The target was the DUF6927 domain-containing protein from Rhodobacterales.

Target sequence: MGWLFNNRVPADIRAEIERLCTHNDEERSTRPIRICRDGSIWTVAAEMTLKNGSEVPDGYQPDENGKFTFGAVFRTRKDHGGWGYRLDEENVGPEFARAPKSLIDILSPTSSDWANSWRKRCLENAARRARRLKDGDVIRLDQALEFNDGRKRKHFKVIIEKPQGYTRARTVFQCVETGVTCRISGFRRRAWDAMSPVGDPTEAKAATGLEKGN

Starting binder sequence: MEGTREEDLALLRQQVKNYRDVLADVLLGRNSPFGPIIFKKQFEDFLEEAKELRRKWPGDPEIEKEIEEARRVGEAILEQFEILKERRRRR

Structure prediction before any mutation:
Amino acid sequence: MGWLFNNRVPADIRAEIERLCTHNDEERSTRPIRICRDGSIWTVAAEMTLKNGSEVPDGYQPDENGKFTFGAVFRTRKDHGGWGYRLDEENVGPEFARAPKSLIDILSPTSSDWANSWRKRCLENAARRARRLKDGDVIRLDQALEFNDGRKRKHFKVIIEKPQGYTRARTVFQCVETGVTCRISGFRRRAWDAMSPVGDPTEAKAATGLEKGN
Amino acid sequence: MEGTREEDLALLRQQVKNYRDVLADVLLGRNSPFGPIIFKKQFEDFLEEAKELRRKWPGDPEIEKEIEEARRVGEAILEQFEILKERRRRR
């Protein structure tokens, strides 16, 4: 669905999402049962209850009580002192497929191809985010980082280190192209892919002195 | 509502464009269970905001033109939802 704008910013955006997803009439009701946020992306799992033999939405099979659970995605933005949202269930890419597995798991089965494509992408992205990085892994960020020299880099070798006197290991990243180590702000929220070993051109550098990896 | 006239008019023109995009999606048979429910709520909210815009810019022909176009397209969207609902009941 296209963008919808209001001239008034809601005092509470979560409450507005709840209001939009809450409905009751003679044919059906809806209620939000889970709402997740990731930046400007809001994902809702909602329950519909069909009443009095009312028409069943395409692609769903209600249970014996006329109930089924379905998903909705709101992309939100502020604009000109107002507030806007877009309702999507379509596959719009990795940055919009951000629902956690726990939300996807409570949705009723559907025959909608674009809903199933979005659910699959959410699960793939959730699995990627849950994947534990190991010392020596090579990753490629979907969005390159700009460094102070103005260059953009997206390939990093993972270094897991536990400095003397620390109780927890920490992750630092070595730029594959330069051998320089850095930390990546907000890494848990960034999209990345594991790299094939064949694509790693800078394995020879030991630029940081962190060769033990742990 | 603290927009300038130009800002308010730009938002109205964007809303008309957005409603046309919604109508195109509905004509393509999109199957979100929330589509009719959320659109109806948003259209009601828009109509209330339109009353406020008319008070803010009384007699403004461009503001009035965009409000009426958004209303017309919004009504067409609701009509298409009803047509689709009737077709599903006949199956």

All structures and binding outcomes described here were computed predictions, not measurements.

The first trial, Arg89→Tyr, replaced a residue in the binder's third helix that formed a salt bridge with target Glu27 and lay against Glu55. The substitution was predicted to leave stability about the same, and the starting sequence remained the working design. Tyrosine exchanged both contacts for a hydrogen bond to the backbone of target Gly53, which suggested that the salt bridge was replaceable.

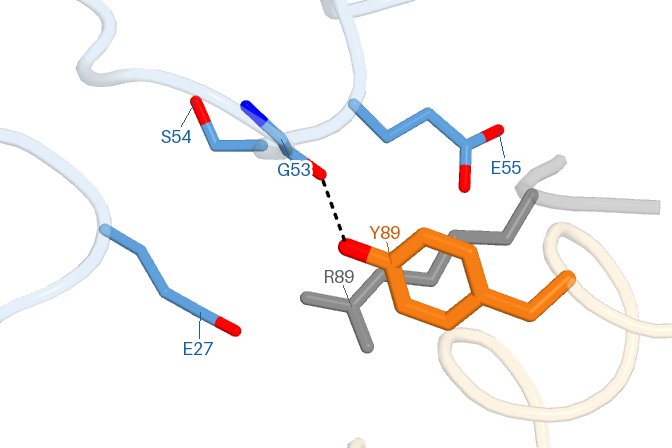
Arg89→Tyr, with the old side chain in gray, the new one in orange, and target Glu27, Gly53, Ser54 and Glu55 in blue. These views use one predicted model apiece and draw its polar contacts as dashes; only those that persist from model to model count as bonds in the text.

In the binder's second helix, Lys41→Thr changed a residue that rested on target Leu20 and hydrogen-bonded to the backbone of Thr22. This was computed to be unfavorable. Threonine still reached Leu20 but made no bond to Thr22, and the site may have preferred lysine's length and positive charge.

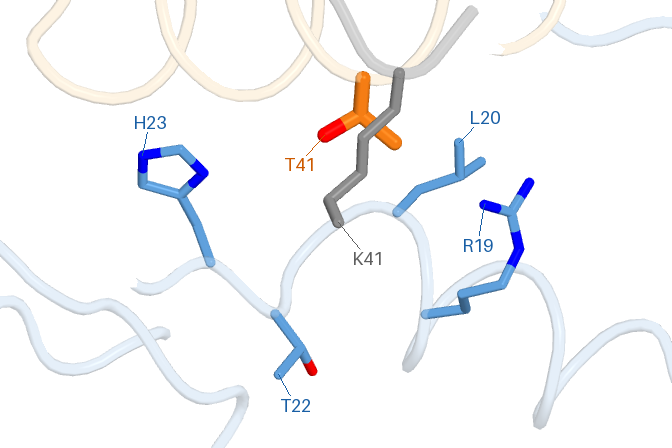
Lys41→Thr beside target Arg19, Leu20, Thr22 and His23.

Lys41→Gln put a neutral amide in place of the same lysine, next to target Leu20 and Thr22. It was expected to hurt binding, and lysine stayed. Glutamine only grazed target Arg19 and Leu20, so a fairly long polar side chain was apparently not enough.

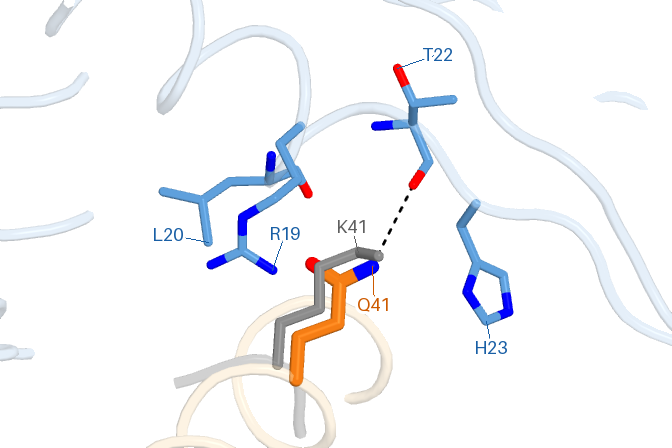
Lys41→Gln with target Arg19, Leu20, Thr22 and His23.

The next trial, Phe39→Trp, enlarged a second-helix ring that lay against target Met1. The computed effect was roughly neutral, and the substitution was not kept. Tryptophan left Met1 and merely brushed target Trp3, implying that the original contact contributed little.

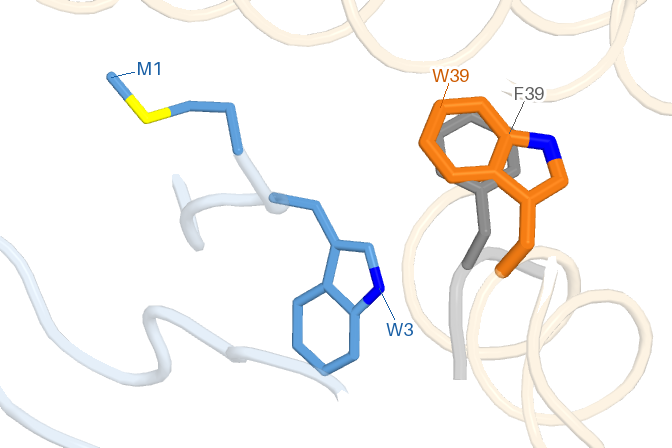
Phe39→Trp near target Met1 and Trp3.

Phe34→Lys altered a residue early in the second helix, where the ring sat among target Cys21, Thr30, Ala46, Phe70 and Ala72. It was predicted to destabilize the complex severely. The binder could no longer be placed reliably on the target, so no new contacts could be assigned. Trading an aromatic ring for a charge in a largely nonpolar pocket probably cost both packing and the solvation of that charge.

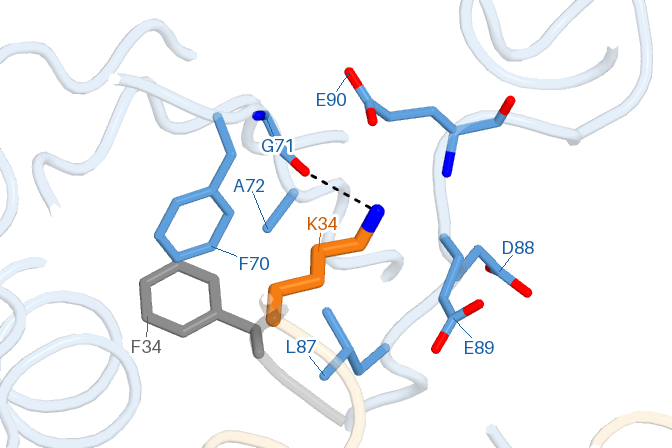
Phe34→Lys with target Phe70, Ala72, Leu87 and Glu89.

Gly3→Lys added a side chain to the binder's N-terminal loop, where glycine had made no lasting contact with the target. Predicted to stabilize the complex, it entered the working design. Lysine hydrogen-bonded to the backbone of target Asn7 and lay against Asn7 and Gly81, plausibly tying a loose end to two target loops. Elsewhere, binder Phe39 gained contact with target Leu4, while binder Gln42 parted from target Tyr85.

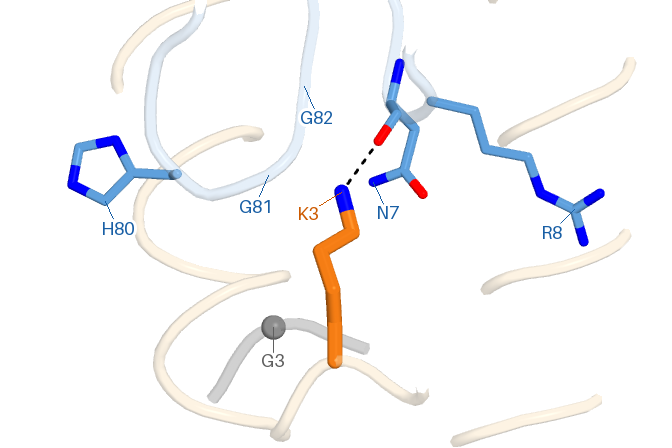
Gly3→Lys beside target Asn7, Arg8, His80 and Gly81.

In this working design, binder Lys41 touched target Leu20 and bonded to the backbones of both Arg19 and Thr22. The substitution Lys41→His was computed to be strongly unfavorable. Histidine kept the Leu20 contact and the Thr22 bond, losing only the bond to Arg19. A rigid, mostly neutral ring may have been a poor stand-in for a flexible cation, though the contacts did not explain so large a penalty.

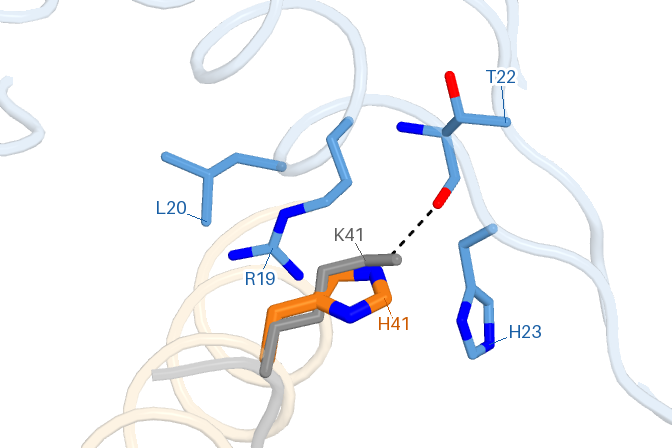
Lys41→His among target Arg19, Leu20, Thr22 and His23.

Ile38→Met exchanged a branched side chain for an unbranched one where the second helix met target Leu20, Phe74, Tyr85 and Leu87. The exchange was expected to hurt considerably. Methionine reached all of these except Tyr85. Hydrophobicity alone seemed insufficient, perhaps because isoleucine fitted more closely and had less flexibility to surrender on binding.

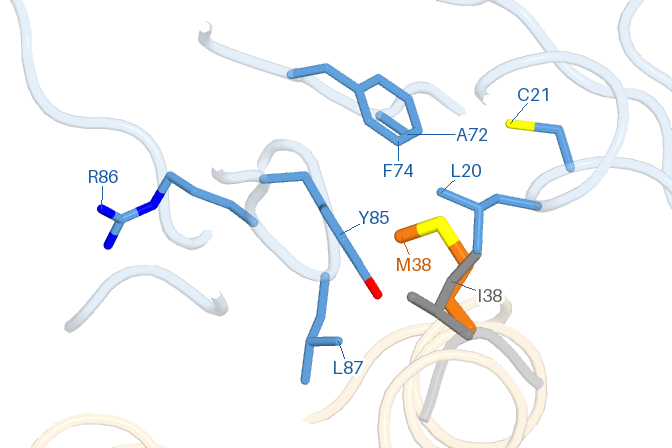
Ile38→Met with target Leu20, Phe74, Tyr85 and Leu87.

Ile38→Thr preserved the branching but brought a hydroxyl to the same hydrophobic cluster. The prediction was a large destabilization. Threonine touched target Leu20 and Leu87 but neither aromatic ring, and binder Lys41 lost its bond to target Arg19. The smaller, more polar side chain probably filled the site poorly.

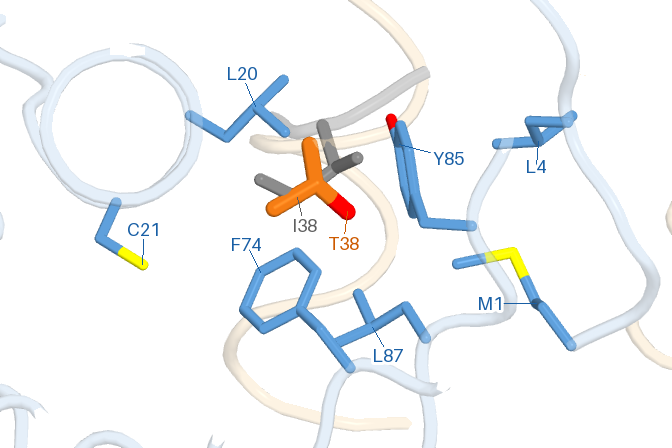
Ile38→Thr amid target Leu20, Phe74, Tyr85 and Leu87.

Farther along the second helix, Glu49→Asn shortened a residue that lay against target Asn6 and Asn7 and hydrogen-bonded to the Asn7 backbone. The computed result was unfavorable. Asparagine retained only the packing against Asn7, and the bonds from binder Lys41 and Gln42 to target Arg19 and Phe5, respectively, also disappeared. Glutamate's reach and strongly accepting carboxylate likely suited the target backbone better.

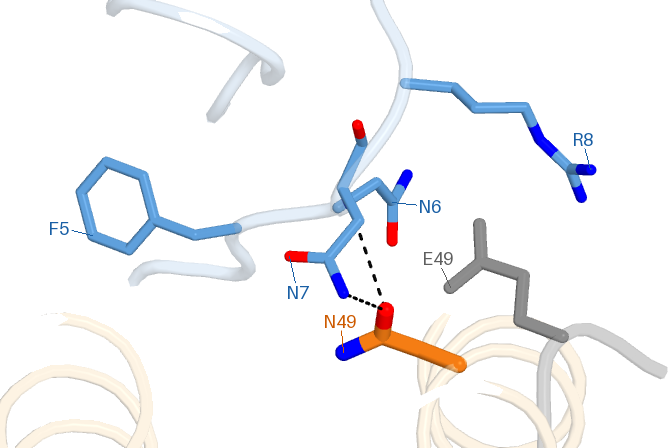
Glu49→Asn beside target Phe5, Asn6, Asn7 and Arg8.

With Ile38→Ser, a small polar residue replaced the isoleucine that contacted target Leu20, Phe74, Tyr85 and Leu87. This was predicted to destabilize the complex. Serine reached only Leu87, and binder Phe34 lost target Ala46, although binder Ile37 gained target Arg28. Loss of isoleucine's close fit was again the likely cause, but the contacts left unclear why serine cost less than methionine or threonine.

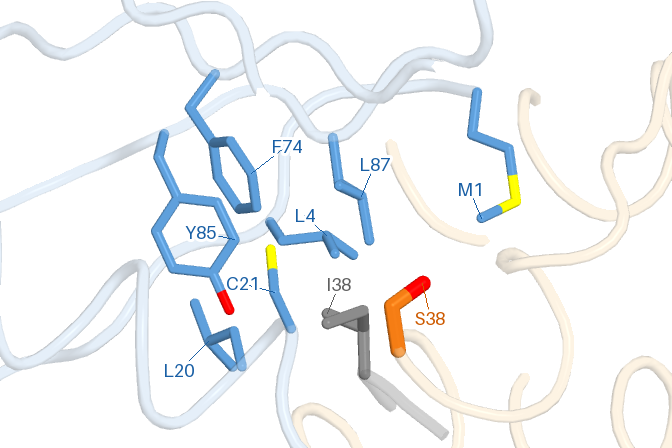
Ile38→Ser with target Leu20, Phe74, Tyr85 and Leu87.

Glu52→Arg reversed the charge of a second-helix residue that only skimmed target Arg8. The reversal was expected to hurt. Arginine settled against target Asn7, while binder Lys3 lost its bond to that residue and its contact with target Gly81. Binder Gln15 also lost its bond to the backbone of target Phe5. The bulky new cation may have crowded or repelled Lys3.

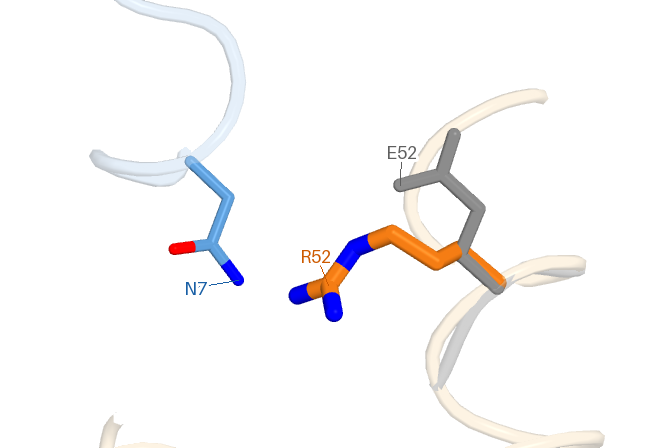
Glu52→Arg near target Asn7, with the old binder superimposed on the new pose.

Glu49→Gly removed the side chain that lay along target Asn6 and Asn7 and bonded to the latter's backbone. It was computed to be unfavorable, and glutamate was retained. Glycine made only glancing contact with Asn7. As with asparagine, the missing hydrogen bond offered a likely reason, and glycine may also have loosened the helix.

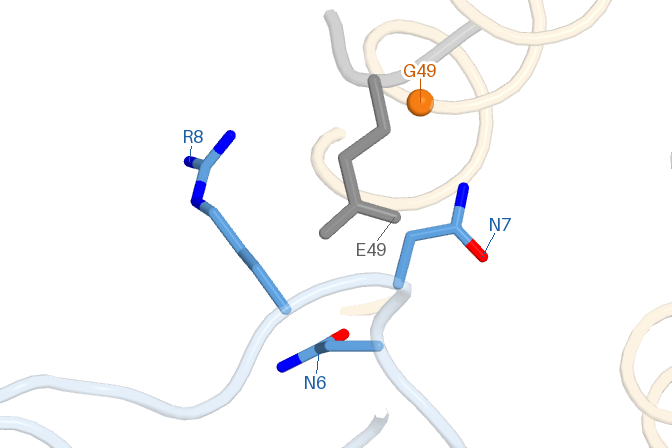
Glu49→Gly beside target Asn6, Asn7 and Arg8.

In the binder's first helix, Gln14→Phe replaced a residue that, in the working design, scarcely reached target Asp79. The substitution was expected to help and was carried forward alongside Lys3. The ring nestled against target Phe5, Asp79 and His80, probably covering surface that glutamine had left underused. Binder Leu11 also gained contact with target Gly82, and binder Gln42 returned to target Tyr85.

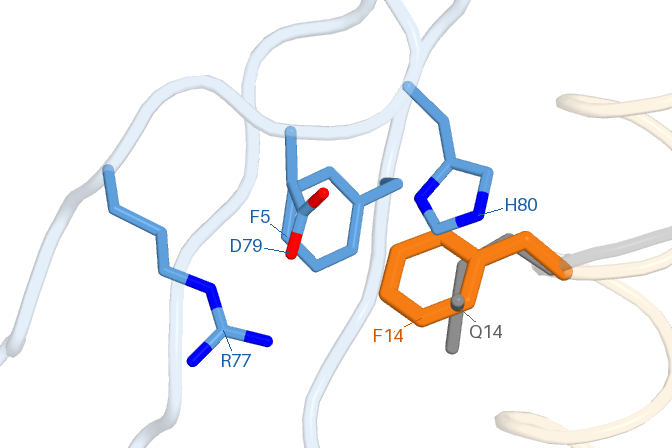
Gln14→Phe with target Phe5, Arg77, Asp79 and His80.

One helical turn away, Leu11→Phe enlarged a binder residue that touched target Asn7, His80 and Gly82. Predicted stability was essentially unchanged, so leucine stayed. The ring lay along target Phe5, Asn6 and Asn7, binder Lys3 rearranged its hydrogen bonds, and binder Ile38 and Gln42 lost target Phe74 and Tyr85, respectively. Gains and losses apparently cancelled.

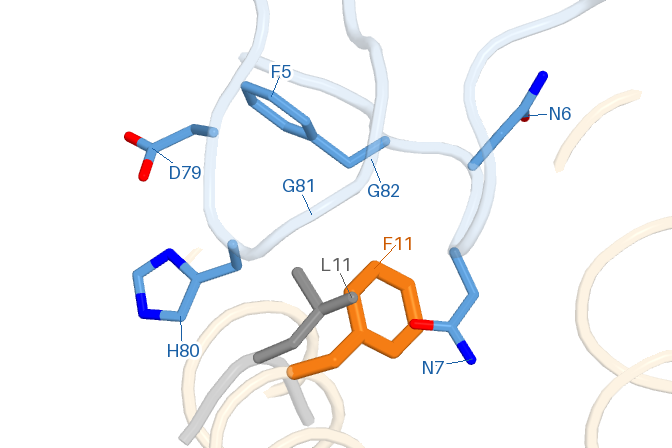
Leu11→Phe among target Phe5, Asn6, Asn7, His80 and Gly82.

Gln42→Leu took the amide from a second-helix residue that contacted target Leu4 and Tyr85 and hydrogen-bonded to the backbone of Phe5. The complex was predicted to be destabilized. Leucine kept both packing partners and added target Leu20, but could not form the bond, and binder Phe34 lost its contacts with target Leu87 and Glu89. The added nonpolar contact seemingly failed to repay these losses.

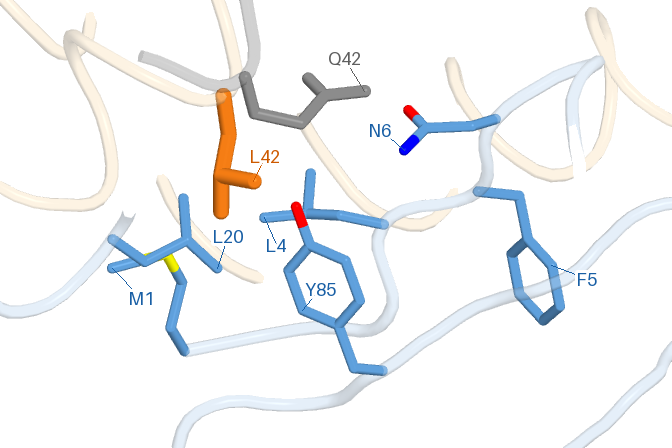
Gln42→Leu with target Leu4, Phe5, Leu20 and Tyr85.

Ser32→Asp introduced a charge in the loop before the binder's second helix, where serine touched and hydrogen-bonded to target Glu89. This was computed to be unfavorable. Aspartate instead bonded to target Tyr85 and rested on Leu87, while binder Lys3 lost its bonds to the backbones of target Asn7 and Gly81. Repulsion between the aspartate and Glu89 may have shifted the binder.

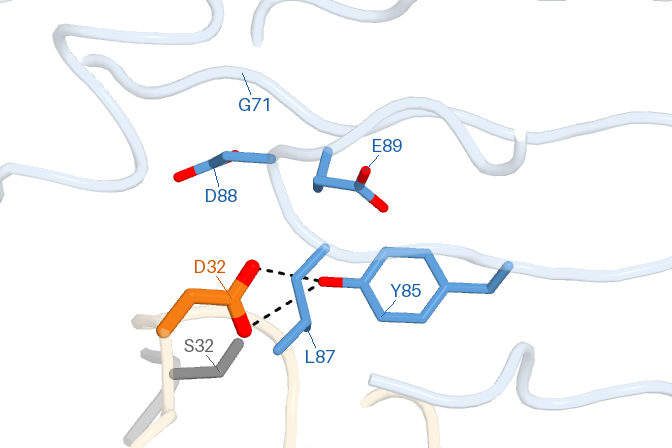
Ser32→Asp near target Tyr85, Leu87, Asp88 and Glu89.

The best design overall carried Gly3→Lys and Gln14→Phe. Together they were predicted to stabilize the complex greatly relative to the start, and the interface was modelled with confidence.

Final binder sequence: MEKTREEDLALLRFQVKNYRDVLADVLLGRNSPFGPIIFKKQFEDFLEEAKELRRKWPGDPEIEKEIEEARRVGEAILEQFEILKERRRRR

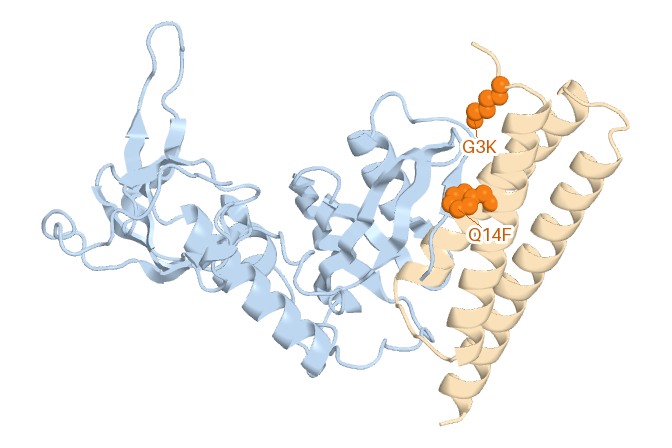
The final complex, with the target in pale blue, the binder in pale orange, and the side chains from Gly3→Lys and Gln14→Phe as orange spheres.

Against this target, the predictions favored a closely fitted hydrophobic center on the binder's second helix. It consisted of an aromatic Phe34 in the pocket around target Phe70 and Ala72, and a branched, nonpolar Ile38 against target Leu20, Phe74, Tyr85 and Leu87. Around that center, they favored long polar side chains at binder positions that bonded to the target's backbone: Lys41 to Arg19 and Thr22, Gln42 to Phe5, Glu49 to Asn7, and Lys3 to Asn7 and Gly81. An aromatic ring at binder position 14 suited target Phe5 and His80, and a small neutral hydroxyl at position 32 suited target Glu89.

Binder positions 11, 39 and 89 each tolerated the one aromatic replacement tried, without gain. The predictions argued against a charge in place of Phe34, a smaller or unbranched residue at 38, the replacements tried for the backbone-bonding residues at 41, 42 and 49, an acid at 32 and an arginine at 52.